The target was a MarR family transcriptional regulator from Mycoplasmatota.

Target sequence: MTEVHVLEAIRNSSIPTMGSVAQKLRVTLGTLTTSVNVLVRKNYVTRYRDETDRRKVYLKLTDSAKEVLKAHDEFHDEMIDSMFKDLELEKDEVLMKSLENISQYFKSHY

Starting minibinder sequence: QSREEYLDELADQQIFVAEDLREIYPDDKKKRKKLEIIIRVTKEAKKNKDYDMLDKNSSHAKMMVAHYLSLQ

Predicted complex (target, then binder):
Amino acid sequence: MTEVHVLEAIRNSSIPTMGSVAQKLRVTLGTLTTSVNVLVRKNYVTRYRDETDRRKVYLKLTDSAKEVLKAHDEFHDEMIDSMFKDLELEKDEVLMKSLENISQYFKSHY
Amino acid sequence: QSREEYLDELADQQIFVAEDLREIYPDDKKKRKKLEIIIRVTKEAKKNKDYDMLDKNSSHAKMMVAHYLSLQ
């Protein structure tokens, strides 16, 4: 389980509690606590408690974590797009869209 | 390690990474669609033993796998 995967799990949780994030990552609360302690020390994550149920600990991403995730997302986009270019998948996507437009034209006029 | 064994293992690694990336972006339809196509094309090439296609894609597969590992 990497630090980036923990940050992504927090970002992807609608209600990012220690319990829900541990479930999403398929790890124990103890394992997640260890990772979160490191992330809090690095100023990537903060904890806060619910006013009505103090047993619930919520996780929040700092601006520093959001910057890391943004750079991570951009690098993923570049890798995915590079794969498309090498396999000519982007060219196939454009071709299929062009064929669909031509087909729609013929259906509307014949 | 033979060329065929190498390319087959690299394709497995690429598929694993692409599947993991797909789970990272549950709500990004465009990114998910691209990843699904990459997975499907790579799995099909493995099934058909299309090593020329896997070889053509091998430098980008290496970069994708190396990037993923650098974030561990």
């Amino acid at each position: 389980m990497t630090e980036v995967h923990v940050l992504e799990a927090i970002r992807n949780s609608s209600i990012p509690t220690m319990g829900s994030v541990a479930q999403k990552l398929r790890v124990t609360l103890g394992t997640l606590t260890t990772s979160v302690n490191v992330l809090v020390r690095k100023n990537y994550v903060t904890r806060y408690r619910d006013e009505t149920d103090r047993r619930k600990v919520y996780l929040k991403l700092t601006d520093s974590a959001k910057e890391v995730l943004k750079a991570h997302d951009e690098f993923h986009d570049e890798m995915i797009d590079s794969m498309f270019k090498d396999l000519e998948l982007e060219k196939d996507e454009v071709l299929m869209k062009s064929l669909e437009n031509i087909s729609q034209y013929f259906k509307s006029h014949y | 390690q033979s060329r065929e064994e190498y390319l087959d293992e690299l394709a497995d690694q690429q598929i694993f990474v692409a599947e993991d990336l797909r789970e990272i972006y549950p709500d990004d339809k465009k990114k998910r669609k691209k990843l699904e196509i990459i997975i499907r094309v790579t799995k099909e090439a493995k099934k058909n033993k299309d090593y020329d296609m896997l070889d053509k894609n091998s430098s980008h597969a290496k970069m994708m796998v190396a990037h993923y590992l650098s974030l561990q």

All structures and binding effects described here were computed rather than measured.

Carrying glutamine 14 to serine and leucine 35 to methionine, the binder was predicted to interact far more weakly than the starting design. Its Gln14, in helix 1, had packed against target Met83, and its Leu35, in helix 2, against target Ile80. The mutant could not be placed reliably on the target, so poorer packing was only a possible explanation. The starting design remained the current lead.

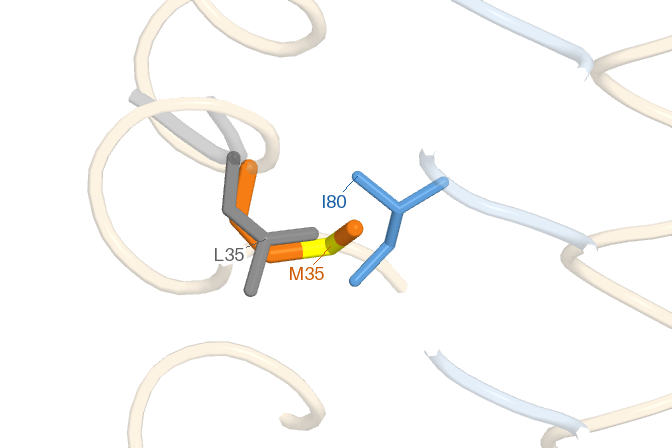
Leucine 35 to methionine, overlaid on the earlier pose near target Ile80, with the old side chain gray, the new one orange and target residues blue. The close-ups each come from a single predicted structure, whose polar contacts are dashed; the text goes by what most predictions agree on, which may be fewer bonds.

Following the replacements isoleucine 37 to alanine and valine 65 to isoleucine, predicted binding was greatly reduced. Binder Ile37 had rested on target Phe84, whereas binder Val65, in helix 4, had no consistent partner. No dependable binding mode emerged to distinguish the two effects, and the pair was dropped.

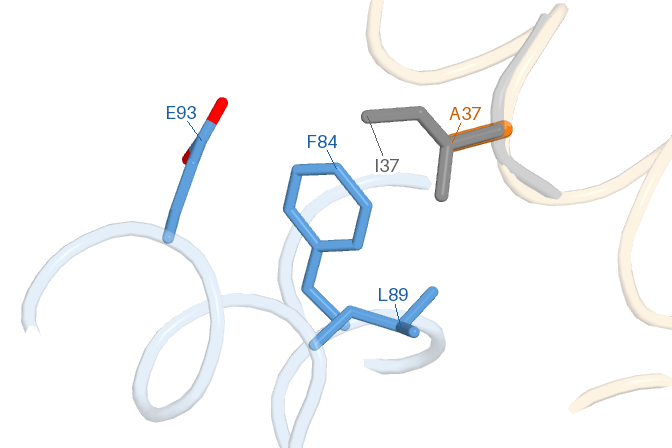
Isoleucine 37 to alanine, overlaid on the earlier pose, with target Phe84, Leu89 and Glu93.

With lysine 33 to alanine and histidine 60 to glycine, the modelled interface was far better than that of the current lead. Binder position 33 only grazed the target before and after. In helix 4, His60 had hydrogen-bonded to target Ser82 and Asp86 and packed against Met83, and glycine gave up nearly all of this. However, the binder shifted, bringing its Val17 and Leu21 onto target Met79, and Leu21 onto Ile80 as well. Removing the ring may have let these hydrophobic surfaces meet, although neither replacement was tested alone. This mutant became the current lead.

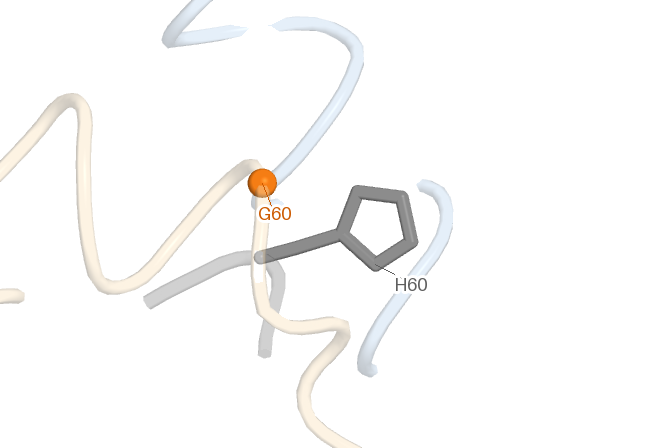
Histidine 60 to glycine, with the old binder laid onto the new pose and no target residue near enough to draw.

Carrying lysine 29 to proline and glycine 60 to lysine, the binder formed a far weaker predicted interaction than the current lead. Its position 29 stayed on target Phe106 and exchanged Tyr110 for Lys107. Its Lys60 gained a hydrogen bond to target Ser82 and a salt bridge to Asp86, but the pose moved and binder Val17 and Leu21 left target Met79. The polar gains apparently did not repay the lost packing, and neither replacement was kept.

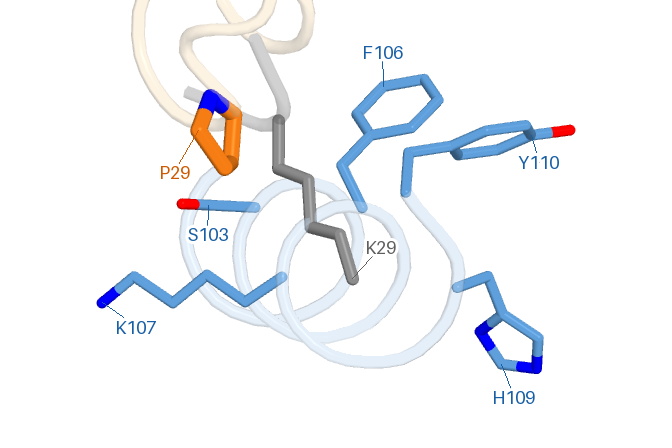
Lysine 29 to proline, with target residues including Phe106, Lys107 and Tyr110.

After lysine 29 to proline was paired with lysine 34 to isoleucine, computed binding fell sharply. Binder Lys34 had lain against target Ile80 and Phe84 while forming a salt bridge with Asp81. Isoleucine cannot supply that charge, and proline may have disturbed helix 2, but there was no credible pose in which to check either idea. The mutant was set aside.

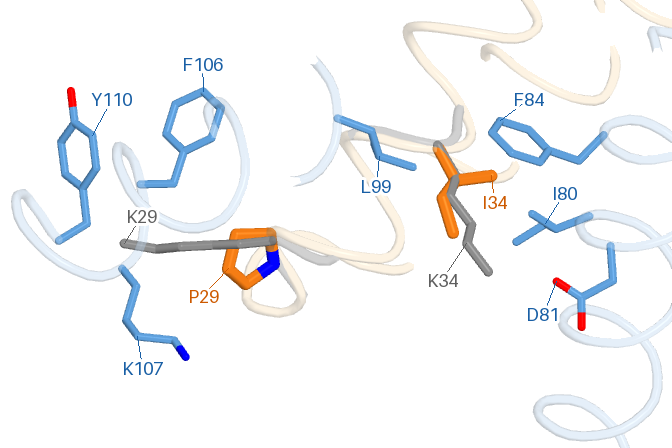
Lysine 34 to isoleucine and lysine 29 to proline, overlaid on the earlier pose near target Ile80, Asp81, Phe84 and Phe106.

The predicted interface for glutamine 14 to tyrosine with glycine 60 to lysine was far worse than that of the current lead. Binder Tyr14 preserved the contact with target Met83, and Lys60 again bonded to target Ser82 and Asp86. Once more the binder shifted and its Val17 and Leu21 lost target Met79. Seeing this in both discarded lysine mutants suggested that a long side chain at position 60 interfered with the seating of helix 1.

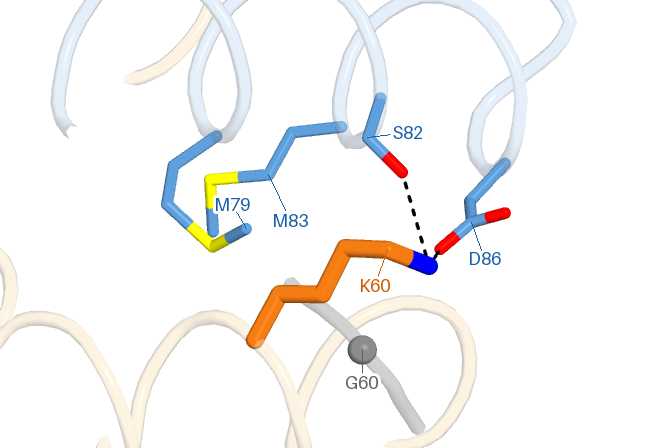
Glycine 60 to lysine, with target Met79, Ser82, Met83 and Asp86.

Bearing aspartate 20 to asparagine and lysine 31 to glutamate, the binder was expected to bind far more weakly than the current lead. Its Asp20 had hydrogen-bonded to target His5, and its Lys31 had paired with target Asp77. Glutamate would turn that attraction into repulsion, a plausible cause, though the mutant's position was unresolved. Both replacements were dropped.

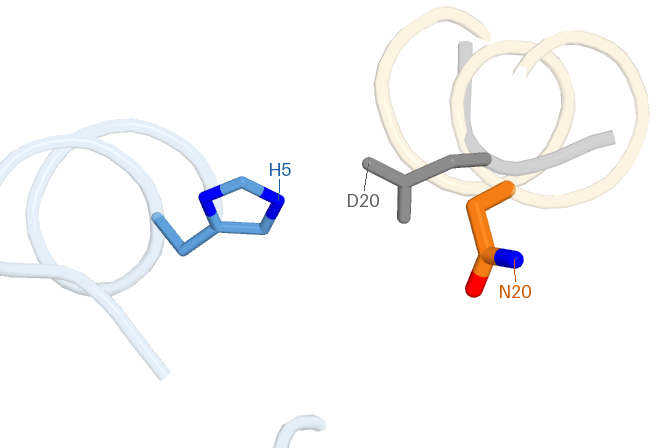
Aspartate 20 to asparagine, overlaid on the earlier pose beside target His5.

Following asparagine 57 to serine and valine 65 to tyrosine, predicted binding was reduced. In a binder loop, Asn57 had packed against target Asp86, which the shorter serine scarcely reached. Binder Tyr65 lay on target Met79 and Met83, as valine did in the current lead, while binder Gln14 lost Met83. The larger ring thus found no new partner, and the mutant was not retained.

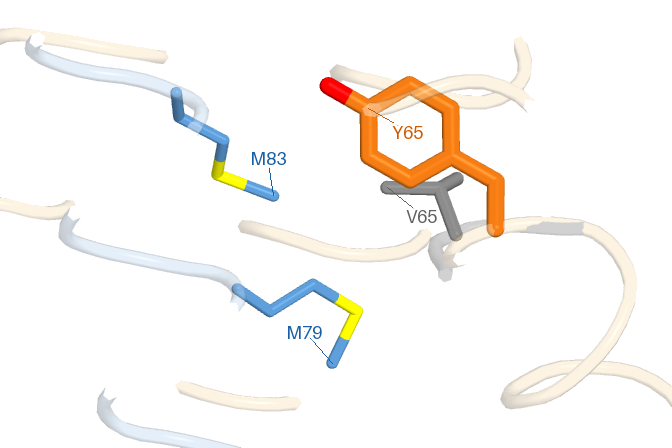
Valine 65 to tyrosine, with target Met79 and Met83.

With isoleucine 38 to alanine and lysine 56 to glutamate, the computed interface was much poorer than that of the current lead. Binder Ile38 had covered target Met83 and Phe84, and binder Lys56 had formed a salt bridge with target Glu88. No reliable complex was obtained, perhaps because hydrophobic bulk and a complementary charge were removed together. The current lead stood.

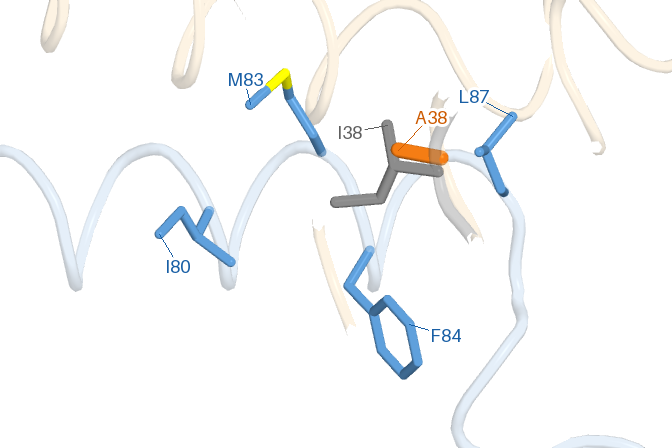
Isoleucine 38 to alanine, overlaid on the earlier pose, with target Ile80, Met83, Phe84 and Leu87.

Carrying glutamate 23 to leucine and lysine 56 to glycine, the binder made a far weaker modelled interaction than the current lead. Its position 23 merely brushed target Asn12 with either side chain, but Gly56 lost both the packing and the salt bridge with target Glu88. Binder Val17 also left target Met79. The result was consistent with a need for lysine in this loop, and the pair was rejected.

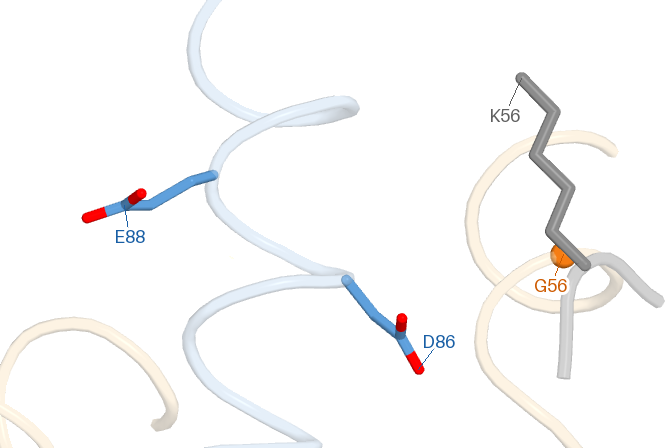
Lysine 56 to glycine, with target Asp86 and Glu88.

After lysine 56 to arginine and glutamine 72 to tyrosine, predicted binding declined. Binder Arg56 paired with target Glu90 and Glu93 instead of Glu88, and the terminal Tyr72 settled on target Val4. The pose shifted, and helix 1 gave up contacts with target Met79, Ile80 and Met83. New contacts at the margins may have drawn the binder off the centre of the site. Neither replacement was carried forward.

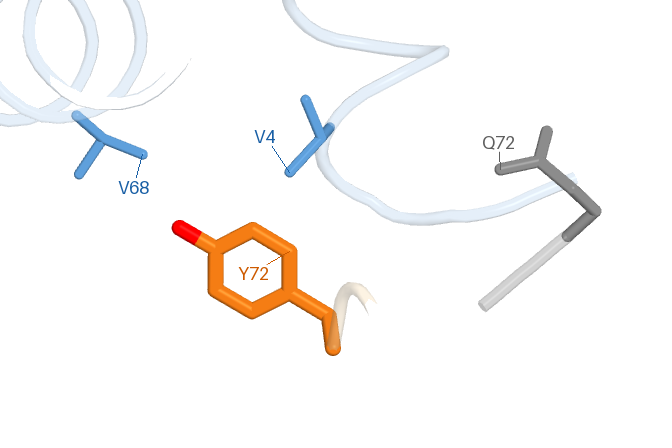
Glutamine 72 to tyrosine, with the old binder laid onto the new pose near target Val4 and Val68.

The interface predicted for lysine 34 to glutamate with asparagine 57 to leucine was far worse than that of the current lead. Glutamate put a negative charge where binder Lys34 had paired with target Asp81, and leucine put a nonpolar group where binder Asn57 had met target Asp86. Either could have suited this acidic surface badly, but the placement was too uncertain to tell, and both were discarded.

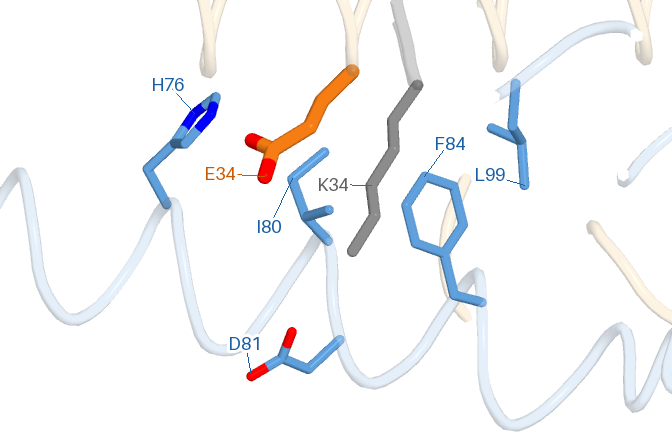
Lysine 34 to glutamate, with target residues including Ile80, Asp81 and Phe84.

Carrying lysine 34 to arginine and isoleucine 37 to leucine, the binder was predicted to hold the target far more weakly than the current lead did. Its Arg34 kept the partners of lysine and added a salt bridge to target Glu93, while its Leu37 stayed on target Phe84. Yet the binder moved, parting its Val17 and Leu21 from target Met79 and its Asp20 from target His5. Even conservative replacements in helix 2 seemed able to unseat helix 1, and these were not kept.

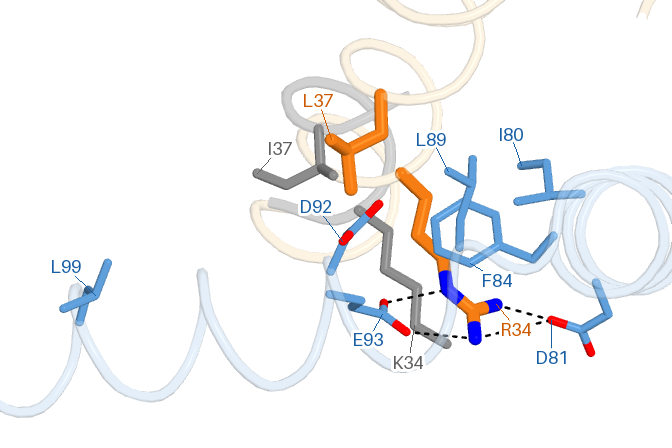
Lysine 34 to arginine and isoleucine 37 to leucine, with target residues including Asp81, Phe84 and Glu93.

Following isoleucine 37 to alanine and serine 58 to aspartate, predicted binding was enhanced. Binder Ala37 packed against target Leu95 in place of Phe84 and Leu89. Binder Asp58 lost the hydrogen bonding of serine to target Asp86 and set a like charge beside it, so the local contacts did not explain the gain. It may have arisen elsewhere, as binder Glu23 paired with target Arg26, binder Ile24 reached target His5, and binder Ala61 made a backbone hydrogen bond with Asp86. Ala37 had earlier fared badly with another partner in another background, a reminder that a double mutant does not judge either replacement alone. This mutant became the current lead.

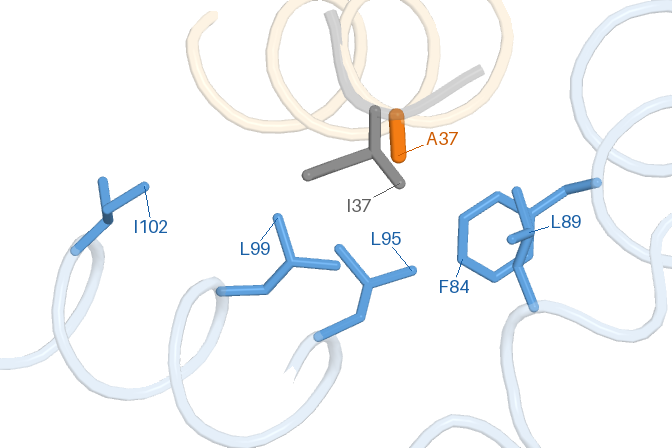
Isoleucine 37 to alanine, with target residues including Phe84, Leu89 and Leu95.

With proline 26 to alanine and alanine 33 to asparagine, the modelled interface was far worse than that of the current lead. Binder Ala26 lost the contact of proline with target Asn12, while binder Asn33 packed against target Leu99, which alanine had only skimmed. The accompanying shift undid the recently gained contacts with target Arg26, His5 and Asp86, which probably contributed. The mutant was abandoned.

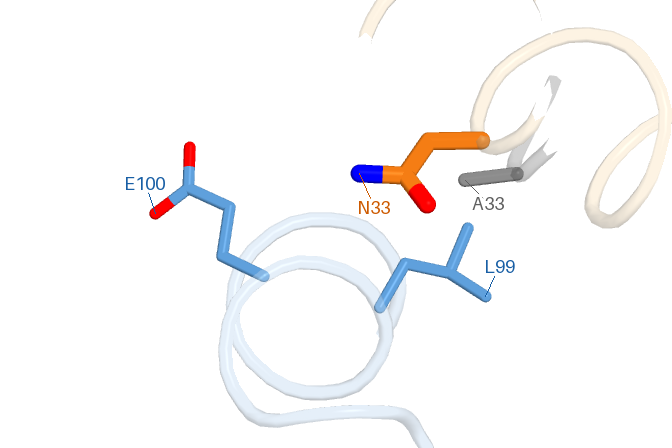
Alanine 33 to asparagine, with target Leu99 and Glu100.

Bearing proline 26 to isoleucine and methionine 63 to tyrosine, the binder formed a weaker computed interaction than the current lead. Its position 26 again left target Asn12. Its Met63 had lain across target Phe75, Glu78 and Met79, whereas tyrosine found no lasting contact in the shifted pose. A flexible chain may have fitted there better than a rigid ring. The current lead was unchanged.

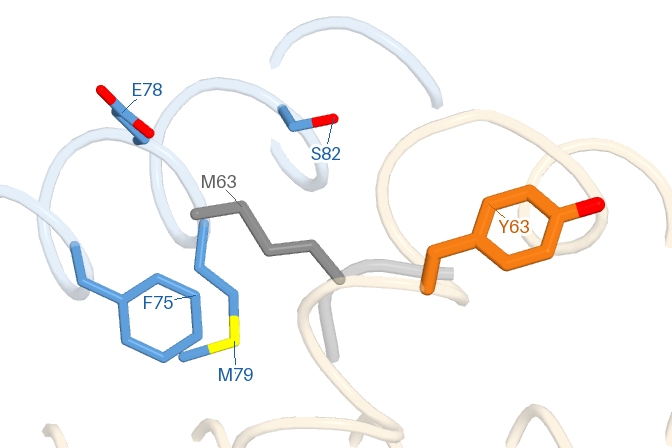
Methionine 63 to tyrosine, with target Phe75, Glu78, Met79 and Ser82.

After aspartate 58 to valine and glycine 60 to phenylalanine, predicted binding dropped steeply. Valine removed the like charge near target Asp86, but phenylalanine added bulk where binder Gly60 had come close enough to that residue for a backbone hydrogen bond. Crowding would agree with the histidine and lysine results, although no trustworthy pose was available to confirm it. The pair was dropped.

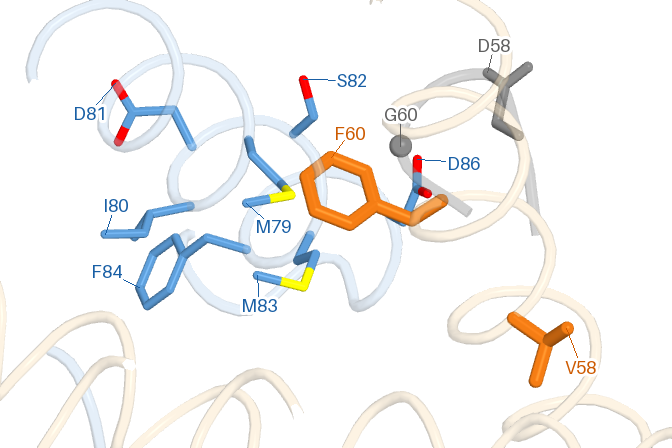
Glycine 60 to phenylalanine and aspartate 58 to valine, overlaid on the earlier pose near target Ser82, Met83 and Asp86.

The computed interface for leucine 21 to glutamate with isoleucine 24 to leucine was far worse than that of the current lead. Binder Leu21 had nestled against target His76, Met79 and Ile80, and binder Ile24 against target His5, Glu8 and His76. Burying a carboxylate was the likelier problem, but the mutant had no well-defined binding mode and the effects were not separated. It was not retained.

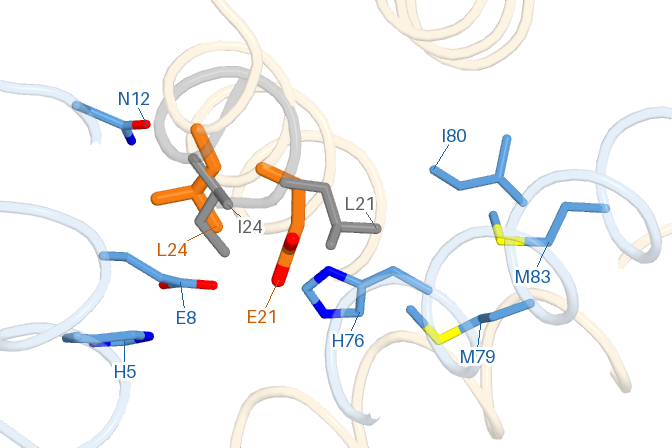
Isoleucine 24 to leucine and leucine 21 to glutamate, with target residues including His5, Glu8, His76, Met79 and Ile80.

The best design overall combined lysine 33 to alanine, isoleucine 37 to alanine, serine 58 to aspartate and histidine 60 to glycine. Its interface was modelled with confidence, and it was predicted to bind far better than the starting design.

Final sequence: QSREEYLDELADQQIFVAEDLREIYPDDKKKRAKLEAIIRVTKEAKKNKDYDMLDKNDSGAKMMVAHYLSLQ

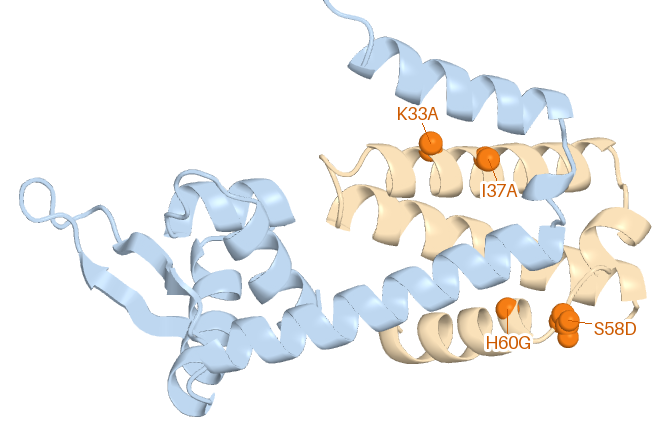
The final complex, with the target pale blue, the binder pale orange and the side chains that differ from the start as orange spheres.

Taken together, the predictions favored a binder that covered the target's hydrophobic Met79, Ile80, Met83 and Phe84 with aliphatic side chains at positions 17, 21, 35 and 38 and methionines at 63 and 64. Around this patch, they favored lysines at binder positions 31, 34 and 56, facing target Asp77, Asp81 and Glu88 respectively. At one edge, the best design kept Ile24 and Pro26 against target Asn12, and Tyr25 against target Asp73 and His76. Small residues were preferred at binder positions 60 (glycine) and 33 (alanine), while Ala37 was favored only alongside Asp58 in that background.

Because replacements came in pairs, these preferences remained inferences. The predictions argued against bulk at binder position 60, charge at 21, shortening at 38 and reversal of the interface lysines. They also disfavored added salt bridges that came at the cost of helix 1 packing against target Met79.